Target: DUF2635 domain-containing protein from Alphaproteobacteria: MTNFFLKPALGADGAPVLVRDPETHVPLSALGEWKQAVPYWMRRLRDGDVIDATPVADAVDRPRKRRPEPTAD

Starting antibody Fv, numbered sequentially along the heavy (H:) and light (L:) chains: VH: EVQLLESGGGLVQPGGSLRLSCAASGFTFSSYDMNWVRQAPGKGLEWVSSISSDGSRIYYADSVKGRFTISRDNSKNTLYLQMNSLRAEDTAVYYCAGEHDDIFMEVWGQGTTVTVSS VL: DIQMTQSPSSLSASVGDRVTITCRSSQRIIPSLNWYQQKPGKAPKLLIFVADNLQSGVPSRFRGSGSETDFTLTISGLQPEDSATYYCQQALSQTETFGGGTKVEIK

A model of the two together, with the target as the first chain:
């Protein structure tokens, strides 16, 4: 089963949109959670209630930067 | 029995207008997102427009934006497509299709034919 | 917009054959991909949703697979009634798009 990392989208007031897990009824964490690619979550993604924040390598074969925080000033 | 029935197709000159209707029966229309999908003669399927179950979210394909308007009347179990400024390339069979709290079109009508020709 | 490239555009096969139809998206669609069958003069019919889930009433000889950008519809043991055109459709975005279709003919 394909998994992806989802975060709530931001509402008009800048706060995370409330989206509950259909099995646990717990709100999706603003920091994001791993979810299975089932119709419920795919629908929330299509509707814009959640965003896909899955870490992925781009198909263009470019190295991905792995630094946690740049120290450049 | 679940049914969608399109109507309002016909022959129209370029620049003209038509209004398509899609009558629903045998299911709870107000719980379905609705779509228009068209198919030009001998060609593939092309998604045209969608409207959410409560009418709050509406989307259009780039090819029809500004010319077509999707709407629904849940009290009449009817989906509409107002088509203005019609072009020859809008010639197609137009299907209505429904999604029930999902991302796939599980219910389809039989289509109504629109021909745009001078 | 997300482009869907479907191949082949047509194929001819015998009853009992295993046929494979592919669909490739221009960007990652996280198996938000559906498959439809359309027979001449008829409306499309849903076969498979979310890449690999078989719709109720669809024969088990139909199987979907794939993720991300590359998806496959497989018919194992082709039957005469499977002569049709097959379409993939991405449902990741609200501006949904269909592939160009694959016409399957029986020899």
């Amino acid at each position: 089963m394909t998994n992806f990392f989802l975060k709530p989208a931001l509402g008009a007031d800048g706060a995370p949109v409330l989206v509950r897990d259909p099995e646990t009824h717990v709100p999706l964490s603003a920091l994001g959670e791993w979810k299975q690619a089932v119709p419920y979550w795919m629908r929330r993604l299509r509707d814009g209630d959640v965003i896909d924040a899955t870490p992925v390598a781009d198909a263009v074969d470019r190295p991905r930067k792995r630094r946690p925080e740049p120290t450049a000033d | 029995e679940v049914q969608l029935l399109e109507s309002g197709g016909g022959l129209v000159q370029p620049g003209g207008s038509l209004r398509l209707s899609c009558a629903a029966s045998g299911f709870t229309f107000s719980s379905y997102d609705m779509n228009w999908v068209r198919q030009a003669p001998g060609k593939g399927l092309e998604w045209v427009s969608s409207i959410s179950s409560d009418g709050s979210r509406i989307y259009y394909a780039d090819s029809v934006k500004g010319r077509f308007t999707i709407s629904r009347d849940n009290s009449k179990n009817t989906l509409y497509l107002q088509m203005n400024s019609l072009r020859a390339e809008d010639t197609a069979v137009y299907y209505c299709a429904g999604e029930h709290d999902d991302i796939f079109m599980e219910v389809w009508g039989q289509g109504t034919t629109v021909t745009v020709s001078s | 917009d997300i482009q869907m490239t479907q191949s082949p555009s047509s194929l001819s096969a015998s009853v009992g054959d295993r046929v494979t139809i592919t669909c490739r998206s221009s960007q990652r669609i996280i198996p938000s991909l559906n498959w439809y069958q359309q027979k001449p003069g008829k409306a499309p019919k849903l076969l498979i949703f979310v890449a690999d889930n078989l719709q109720s009433g669809v024969p088990s000889r139909f199987r979907g697979s794939g993720s991300e950008t590359d998806f496959t519809l497989t018919i194992s043991g082709l039957q005469p009634e499977d002569s049709a055109t097959y379409y993939c459709q991405q449902a990741l975005s609200q501006t949904e798009t269909f592939g160009g279709g694959t016409k399957v003919e029986i020899k």

All structures and outcomes here are model predictions, and none was tested experimentally.

## Round 1

The first edits were L:P31I, L:L92I and L:S93T. L:P31, in CDR-L1, lay against target residues T2 and A37 (target residues carry no prefix). In CDR-L3, L:L92 touched L45 and L:S93 grazed R46.

Predicted target engagement improved, and this variant became the working design. L:I31 exchanged T2 for M42, while the other two positions kept their partners. Extra hydrophobic contact with M42 may have helped, but no edit was tested alone.

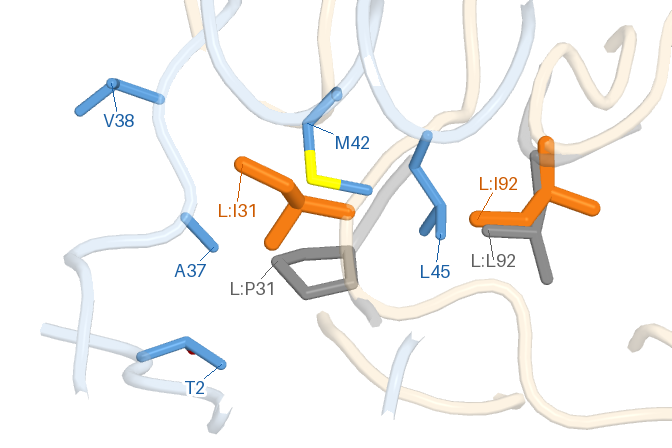
L:P31I and L:L92I near T2, A37, M42 and L45, with old side chains gray, new ones orange and target residues blue. Throughout, dashed lines are the polar contacts of just the one model drawn; the text goes by what most predictions agree on, which may be fewer bonds.

## Round 2

L:I30F enlarged a CDR-L1 side chain resting against F4 and M42.

The result was likely a poorer binder than the working design. The ring kept both partners and also reached D52, but perhaps fitted this patch less well than branched isoleucine.

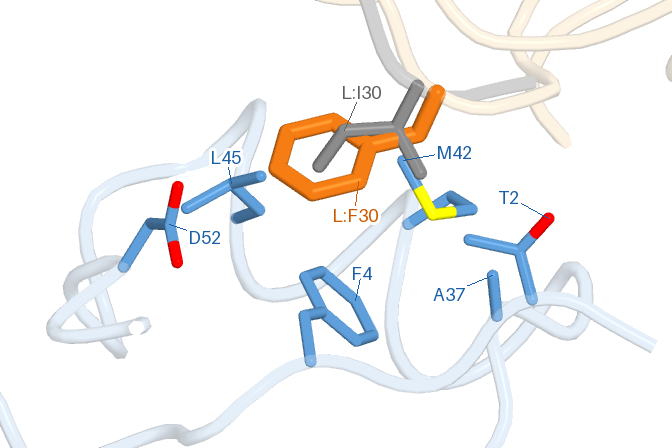
L:I30F near F4, M42 and D52.

## Round 3

H:D101E, L:R28A and L:I31V came together. H:D101, in CDR-H3, formed a salt bridge with R44, L:R28 in CDR-L1 formed one with D52, and L:I31 touched A37 and M42.

Under these edits, predicted binding was better, and all three were carried forward. Both bridges disappeared: H:E101 only brushed R43, and L:A28 made no lasting contact. L:V31 touched T2 as well as A37 and M42. Its fit may have helped, and the bridges were apparently dispensable.

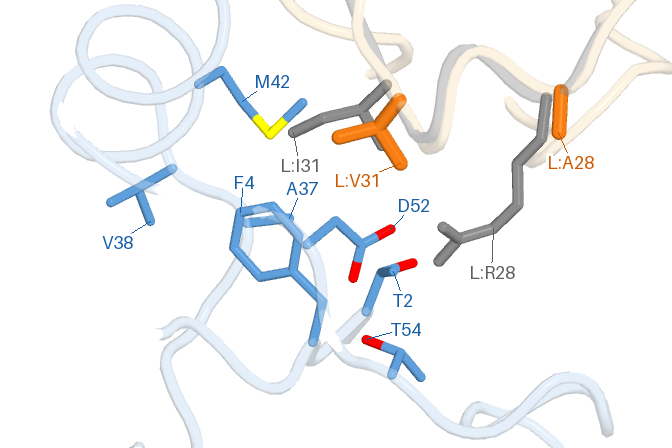
L:I31V and L:R28A near T2, A37, M42 and D52.

## Round 4

Next came H:R57H, H:E99W and H:I103Q. H:R57, in CDR-H2, paired with D47 but sat near the like-charged R43. In CDR-H3, H:E99 paired with R46, and H:I103 nestled against M42, R43 and R46.

Relative to the working design, these edits made a far poorer predicted binder, with no reliable placement on the target. Removing charge partners while making a hydrophobic contact polar probably cost too much.

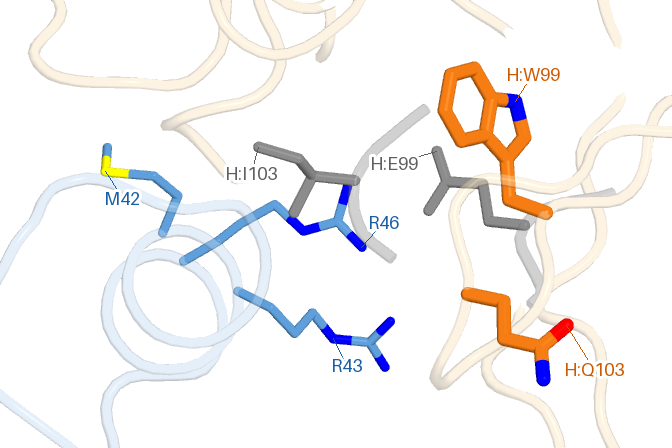
H:I103Q and H:E99W near M42, R43 and R46, overlaid on the working design's pose.

## Round 5

This round combined H:D102L, L:V31I and L:F49Y. The backbone of H:D102 hydrogen-bonded to R43 and R46, L:V31 touched T2, A37 and M42, and framework residue L:F49 lay against P39.

Incorporating them was predicted to reduce affinity sharply. The binder shifted and L:I31 missed M42, although the backbone bonds and the P39 contact survived. These modest changes did not explain so large a drop.

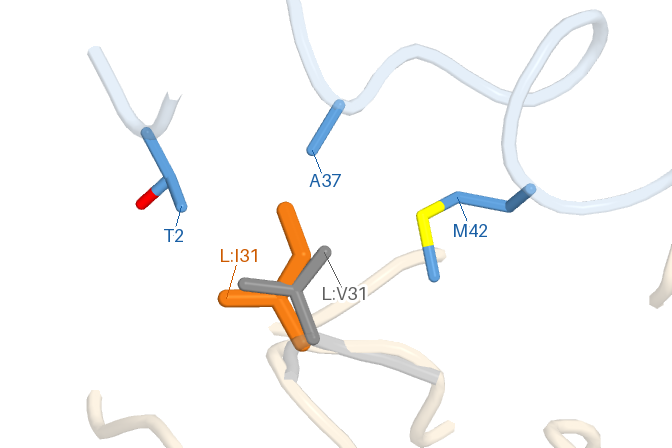
L:V31I near T2, A37 and M42.

## Round 6

L:I30A shortened the side chain facing F4 and M42.

Modelled target engagement fell steeply. Alanine lost F4 and scarcely reached M42, while L:V31 lost A37 and H:D33 lost a salt bridge with R46. With phenylalanine also disfavored, this patch seemed to need a medium-sized hydrophobic group.

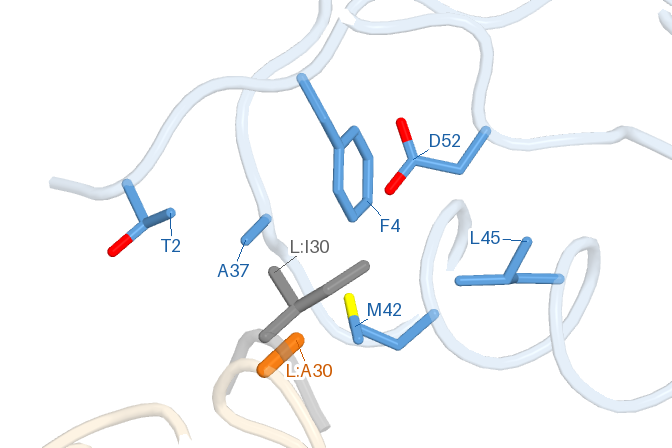
L:I30A near F4 and M42.

## Round 7

The edits were H:R57D, L:V31L and L:T93E. H:R57 paired with D47 close to R43, L:V31 met T2, A37 and M42, and L:T93 skimmed R46.

This was likely a much poorer binder than the working design, and its position on the target was uncertain. Aspartate may have repelled D47, or leucine may have crowded the valine's site.

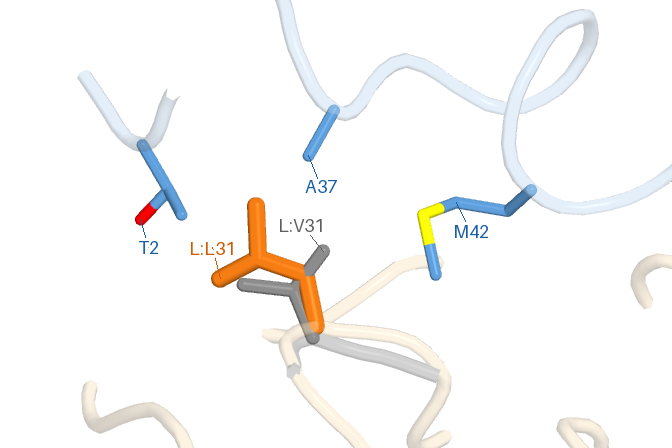
L:V31L near T2, A37 and M42, overlaid on the working design's pose.

## Round 8

H:I103P, L:V31P and L:E96N were tried together. H:I103 touched M42, R43 and R46, L:V31 touched T2, A37 and M42, and L:E96 in CDR-L3 formed a salt bridge with R46.

Under this combination, predicted binding was far worse, and no dependable complex emerged. Proline at L:31 had been tolerated in the starting design, so a distorted CDR-H3 or the lost negative charge seemed likelier causes.

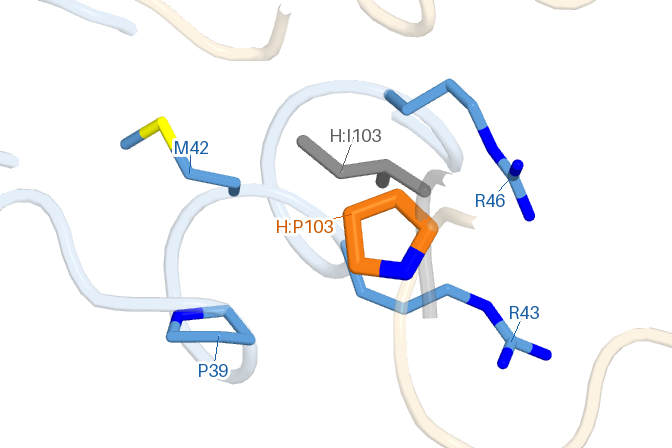
H:I103P near M42, R43 and R46.

## Round 9

H:D33Y replaced a CDR-H1 aspartate that formed salt bridges with R43 and R46.

Relative to the working design, it made a much weaker predicted binder. Tyrosine lay against R43 but could not replace either bridge, and H:D102 lost its backbone bond to R46. New contacts from H:R57 to D47 and D49 did not compensate, suggesting that the arginines needed an acid here.

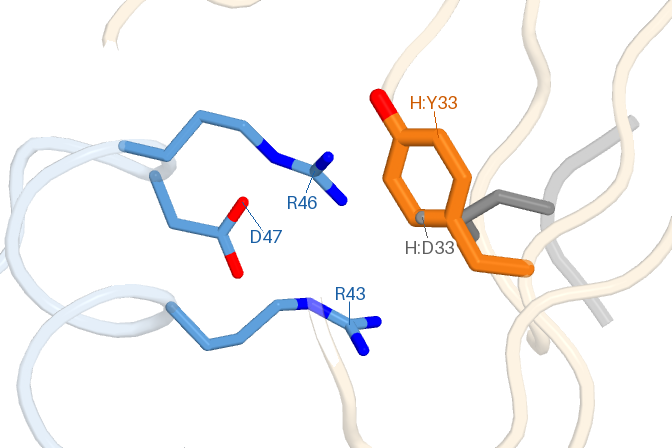
H:D33Y near R43, R46 and D47.

## Round 10

This variant carried H:D102N, H:I103Y and L:V50L. H:D102 made backbone bonds to R43 and R46, H:I103 touched those arginines and M42, and L:V50 in CDR-L2 rested against P39.

Incorporating these edits was expected to lower affinity greatly. The binder moved, leaving both new heavy-chain residues in only glancing contact. L:L50 added V38 and M42, but L:V31 lost A37 and M42. The bulkier side chains may have displaced CDR-H3.

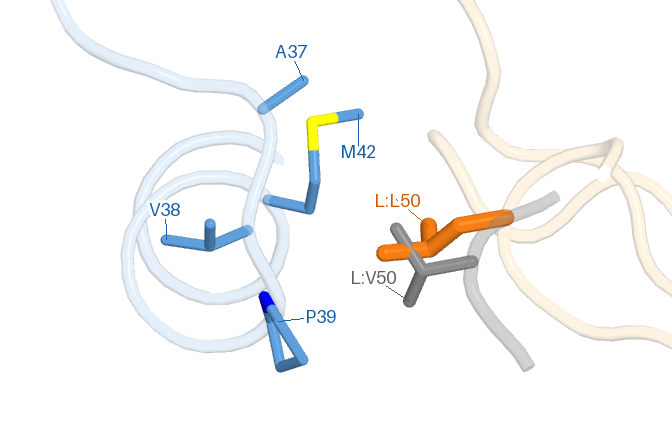
L:V50L near V38, P39 and M42.

## Round 11

H:E99D, H:D102R and L:F49Y changed, respectively, a salt-bridge partner of R46, the residue whose backbone bonded to R43 and R46, and a ring against P39.

Predicted target engagement was reduced. H:D99 and L:Y49 kept their partners, while H:R102 touched P39 but lost the backbone bonds. A positive charge so near the target's arginines was a plausible liability.

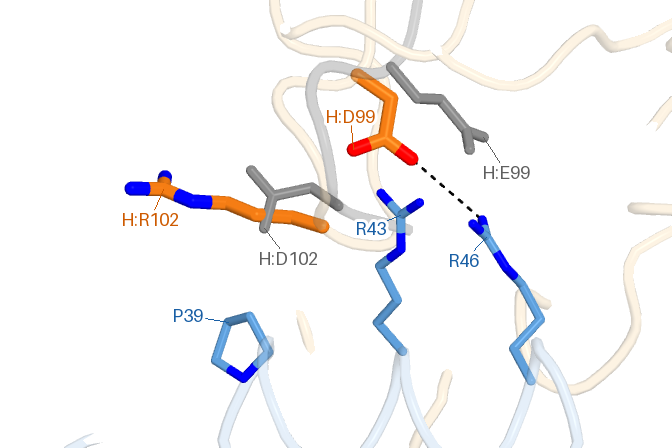
H:D102R and H:E99D near P39, R43 and R46.

## Round 12

L:V50F put an aromatic ring where valine met P39.

The variant was likely a far poorer binder than the working design and could not be placed reliably. There was probably too little room for the ring beside this helix residue.

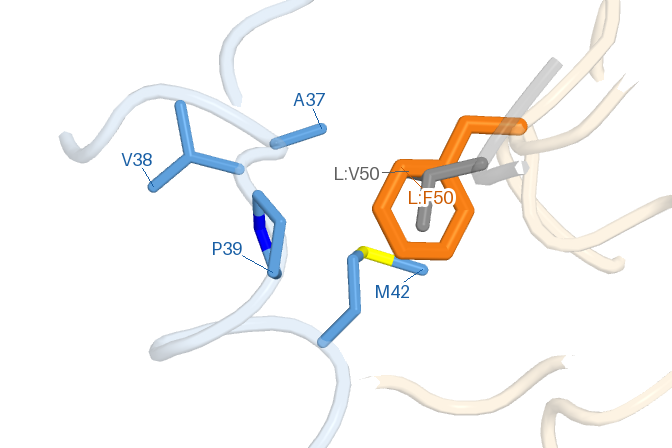
L:V50F near A37, V38, P39 and M42.

## Round 13

The edits were H:D102S, L:S32T and L:V50P. H:D102 bonded through its backbone to R43 and R46, L:S32 in CDR-L1 brushed M42, and L:V50 touched P39.

Under these edits, modelled binding was much worse. In a shifted pose, H:S102 held only R46, L:T32 made no steady contact, and L:P50 met M42 instead of P39. L:F49 also left P39, and uncovering that proline may have been costly.

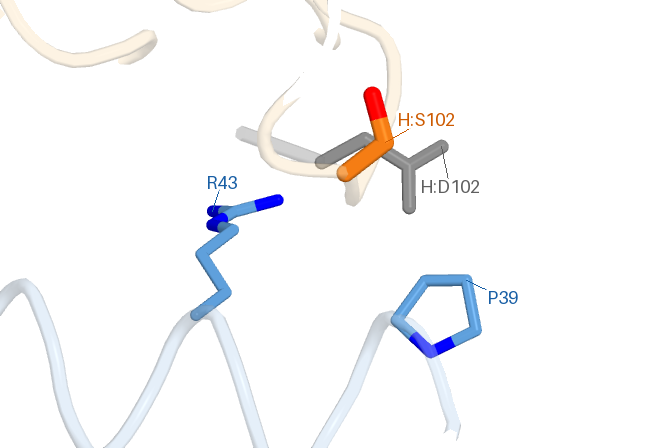
H:D102S near P39 and R43.

## Round 14

H:I103L swapped the isoleucine against M42, R43 and R46 for its isomer.

Relative to the working design, this made a poorer predicted binder. The pose changed and leucine only grazed R43, which exchanged its bonds with H:D33 and H:D102 for ones with H:E99 and H:H100. Since size and hydrophobicity were alike, isoleucine's branching near the backbone probably mattered.

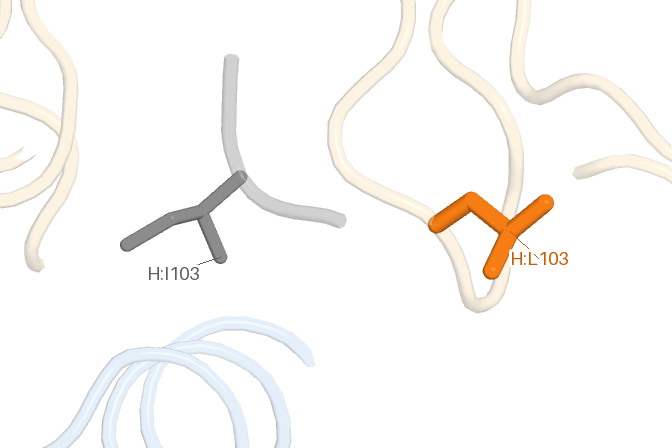
H:I103L, with the old binder overlaid on the new pose and no target residue close enough to draw.

## Round 15

H:I103A came with L:A91I and L:T93E. H:I103 touched M42, R43 and R46, while the two CDR-L3 residues only skimmed R46.

Incorporating them was predicted to cut affinity substantially. None of the new residues made firm contact, H:D102 lost its backbone bonds, and the shifted pose brought H:D33 near the like-charged D47. Removing the isoleucine's bulk may have unseated CDR-H3.

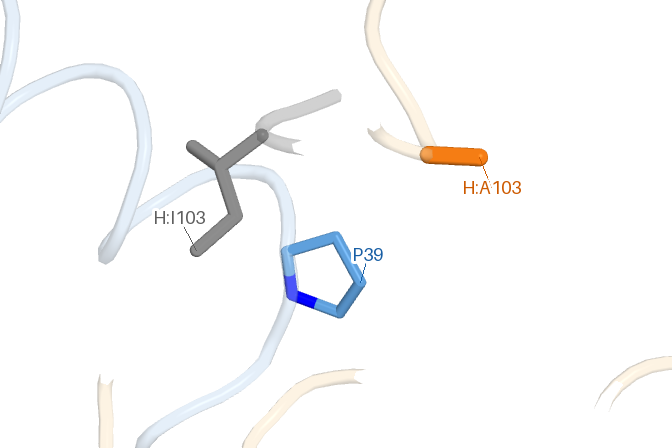
H:I103A near P39, with the old binder overlaid on the new pose.

## Round 16

H:D102Y replaced the aspartate whose backbone bonded to R43 and R46.

Predicted target engagement improved, and this became the working design. The pose shifted, but tyrosine kept the backbone bonds and laid its ring against P39 and Y40, while H:E101 gained a backbone bond to R43. The gain probably came from combining those bonds with new packing, which leucine, asparagine, arginine and serine had not achieved in their multi-edit variants.

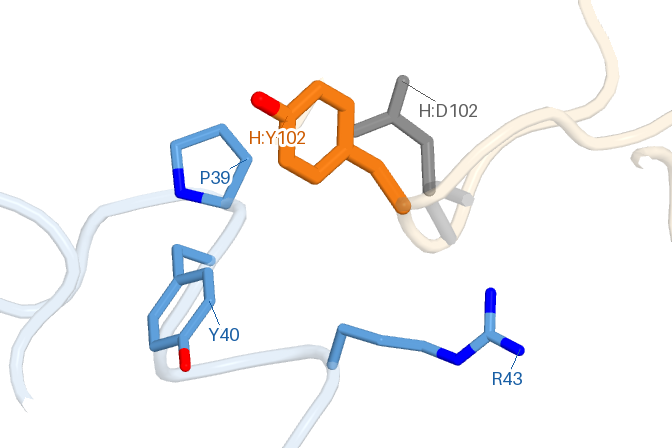
H:D102Y near P39, Y40 and R43, with the old binder overlaid on the new pose.

## Round 17

This round joined H:I103D, L:S32L and L:I92V. H:I103 touched M42, R43 and R46, L:S32 brushed M42, and L:I92 lay against L45.

The result was likely a far poorer binder than the working design, with no trustworthy pose. Despite the nearby arginines, aspartate probably could not replace isoleucine's hydrophobic fit, though the other edits may have contributed.

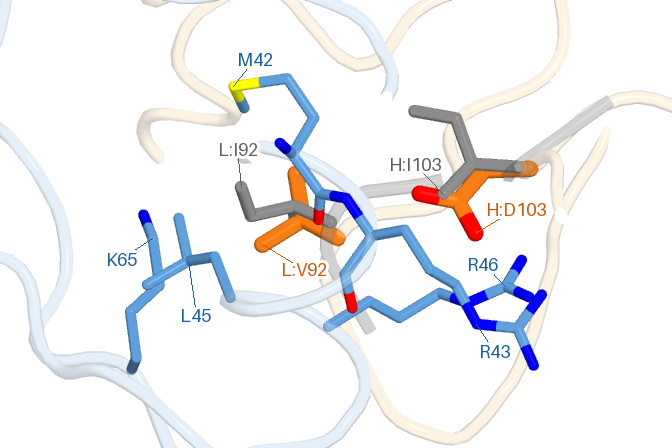
H:I103D and L:I92V near M42, R43, L45 and R46, overlaid on the working design's pose.

## The final design

The best design came from round 16 and differed from the start by H:D101E, H:D102Y, L:R28A, L:P31V, L:L92I and L:S93T. It was predicted to bind far better than the start, with a moderately confident interface.

Final sequence: VH: EVQLLESGGGLVQPGGSLRLSCAASGFTFSSYDMNWVRQAPGKGLEWVSSISSDGSRIYYADSVKGRFTISRDNSKNTLYLQMNSLRAEDTAVYYCAGEHEYIFMEVWGQGTTVTVSS VL: DIQMTQSPSSLSASVGDRVTITCRSSQAIIVSLNWYQQKPGKAPKLLIFVADNLQSGVPSRFRGSGSETDFTLTISGLQPEDSATYYCQQAITQTETFGGGTKVEIK

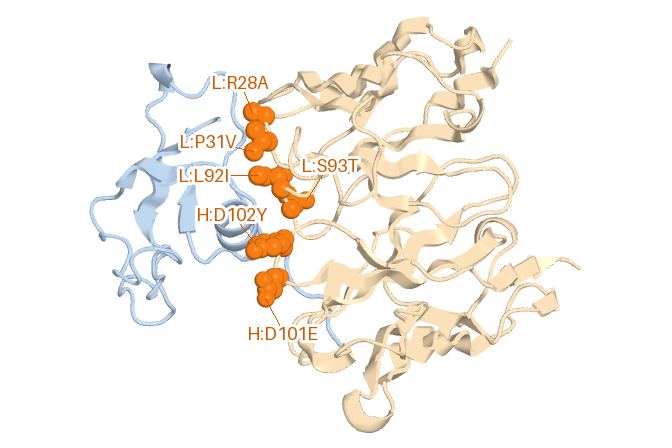
The final complex, with the target pale blue, the binder pale orange and side chains that differ from the start as orange spheres.

The predictions favored a binder centered on the target helix from P39 to D47. Its arginines called for acids: H:D33 facing R43, and H:E99 and L:E96 facing R46, though only H:D33 was tested alone. Backbone bonds from H:E101 and H:Y102 reinforced these pairs, and L:Q94 hydrogen-bonded to R46 and D47.

The nonpolar surface called for closely fitted side chains: isoleucine at H:103 and L:30 around M42, valine at L:31 beside A37, and isoleucine at L:92 against L45. Around P39, the predictions favored tyrosine at H:102, with L:V50 and L:F49 retained. They disfavored aromatic rings at L:30 and L:50, shrinking L:30, removing the charge at H:33, and every replacement tried at H:103, even leucine.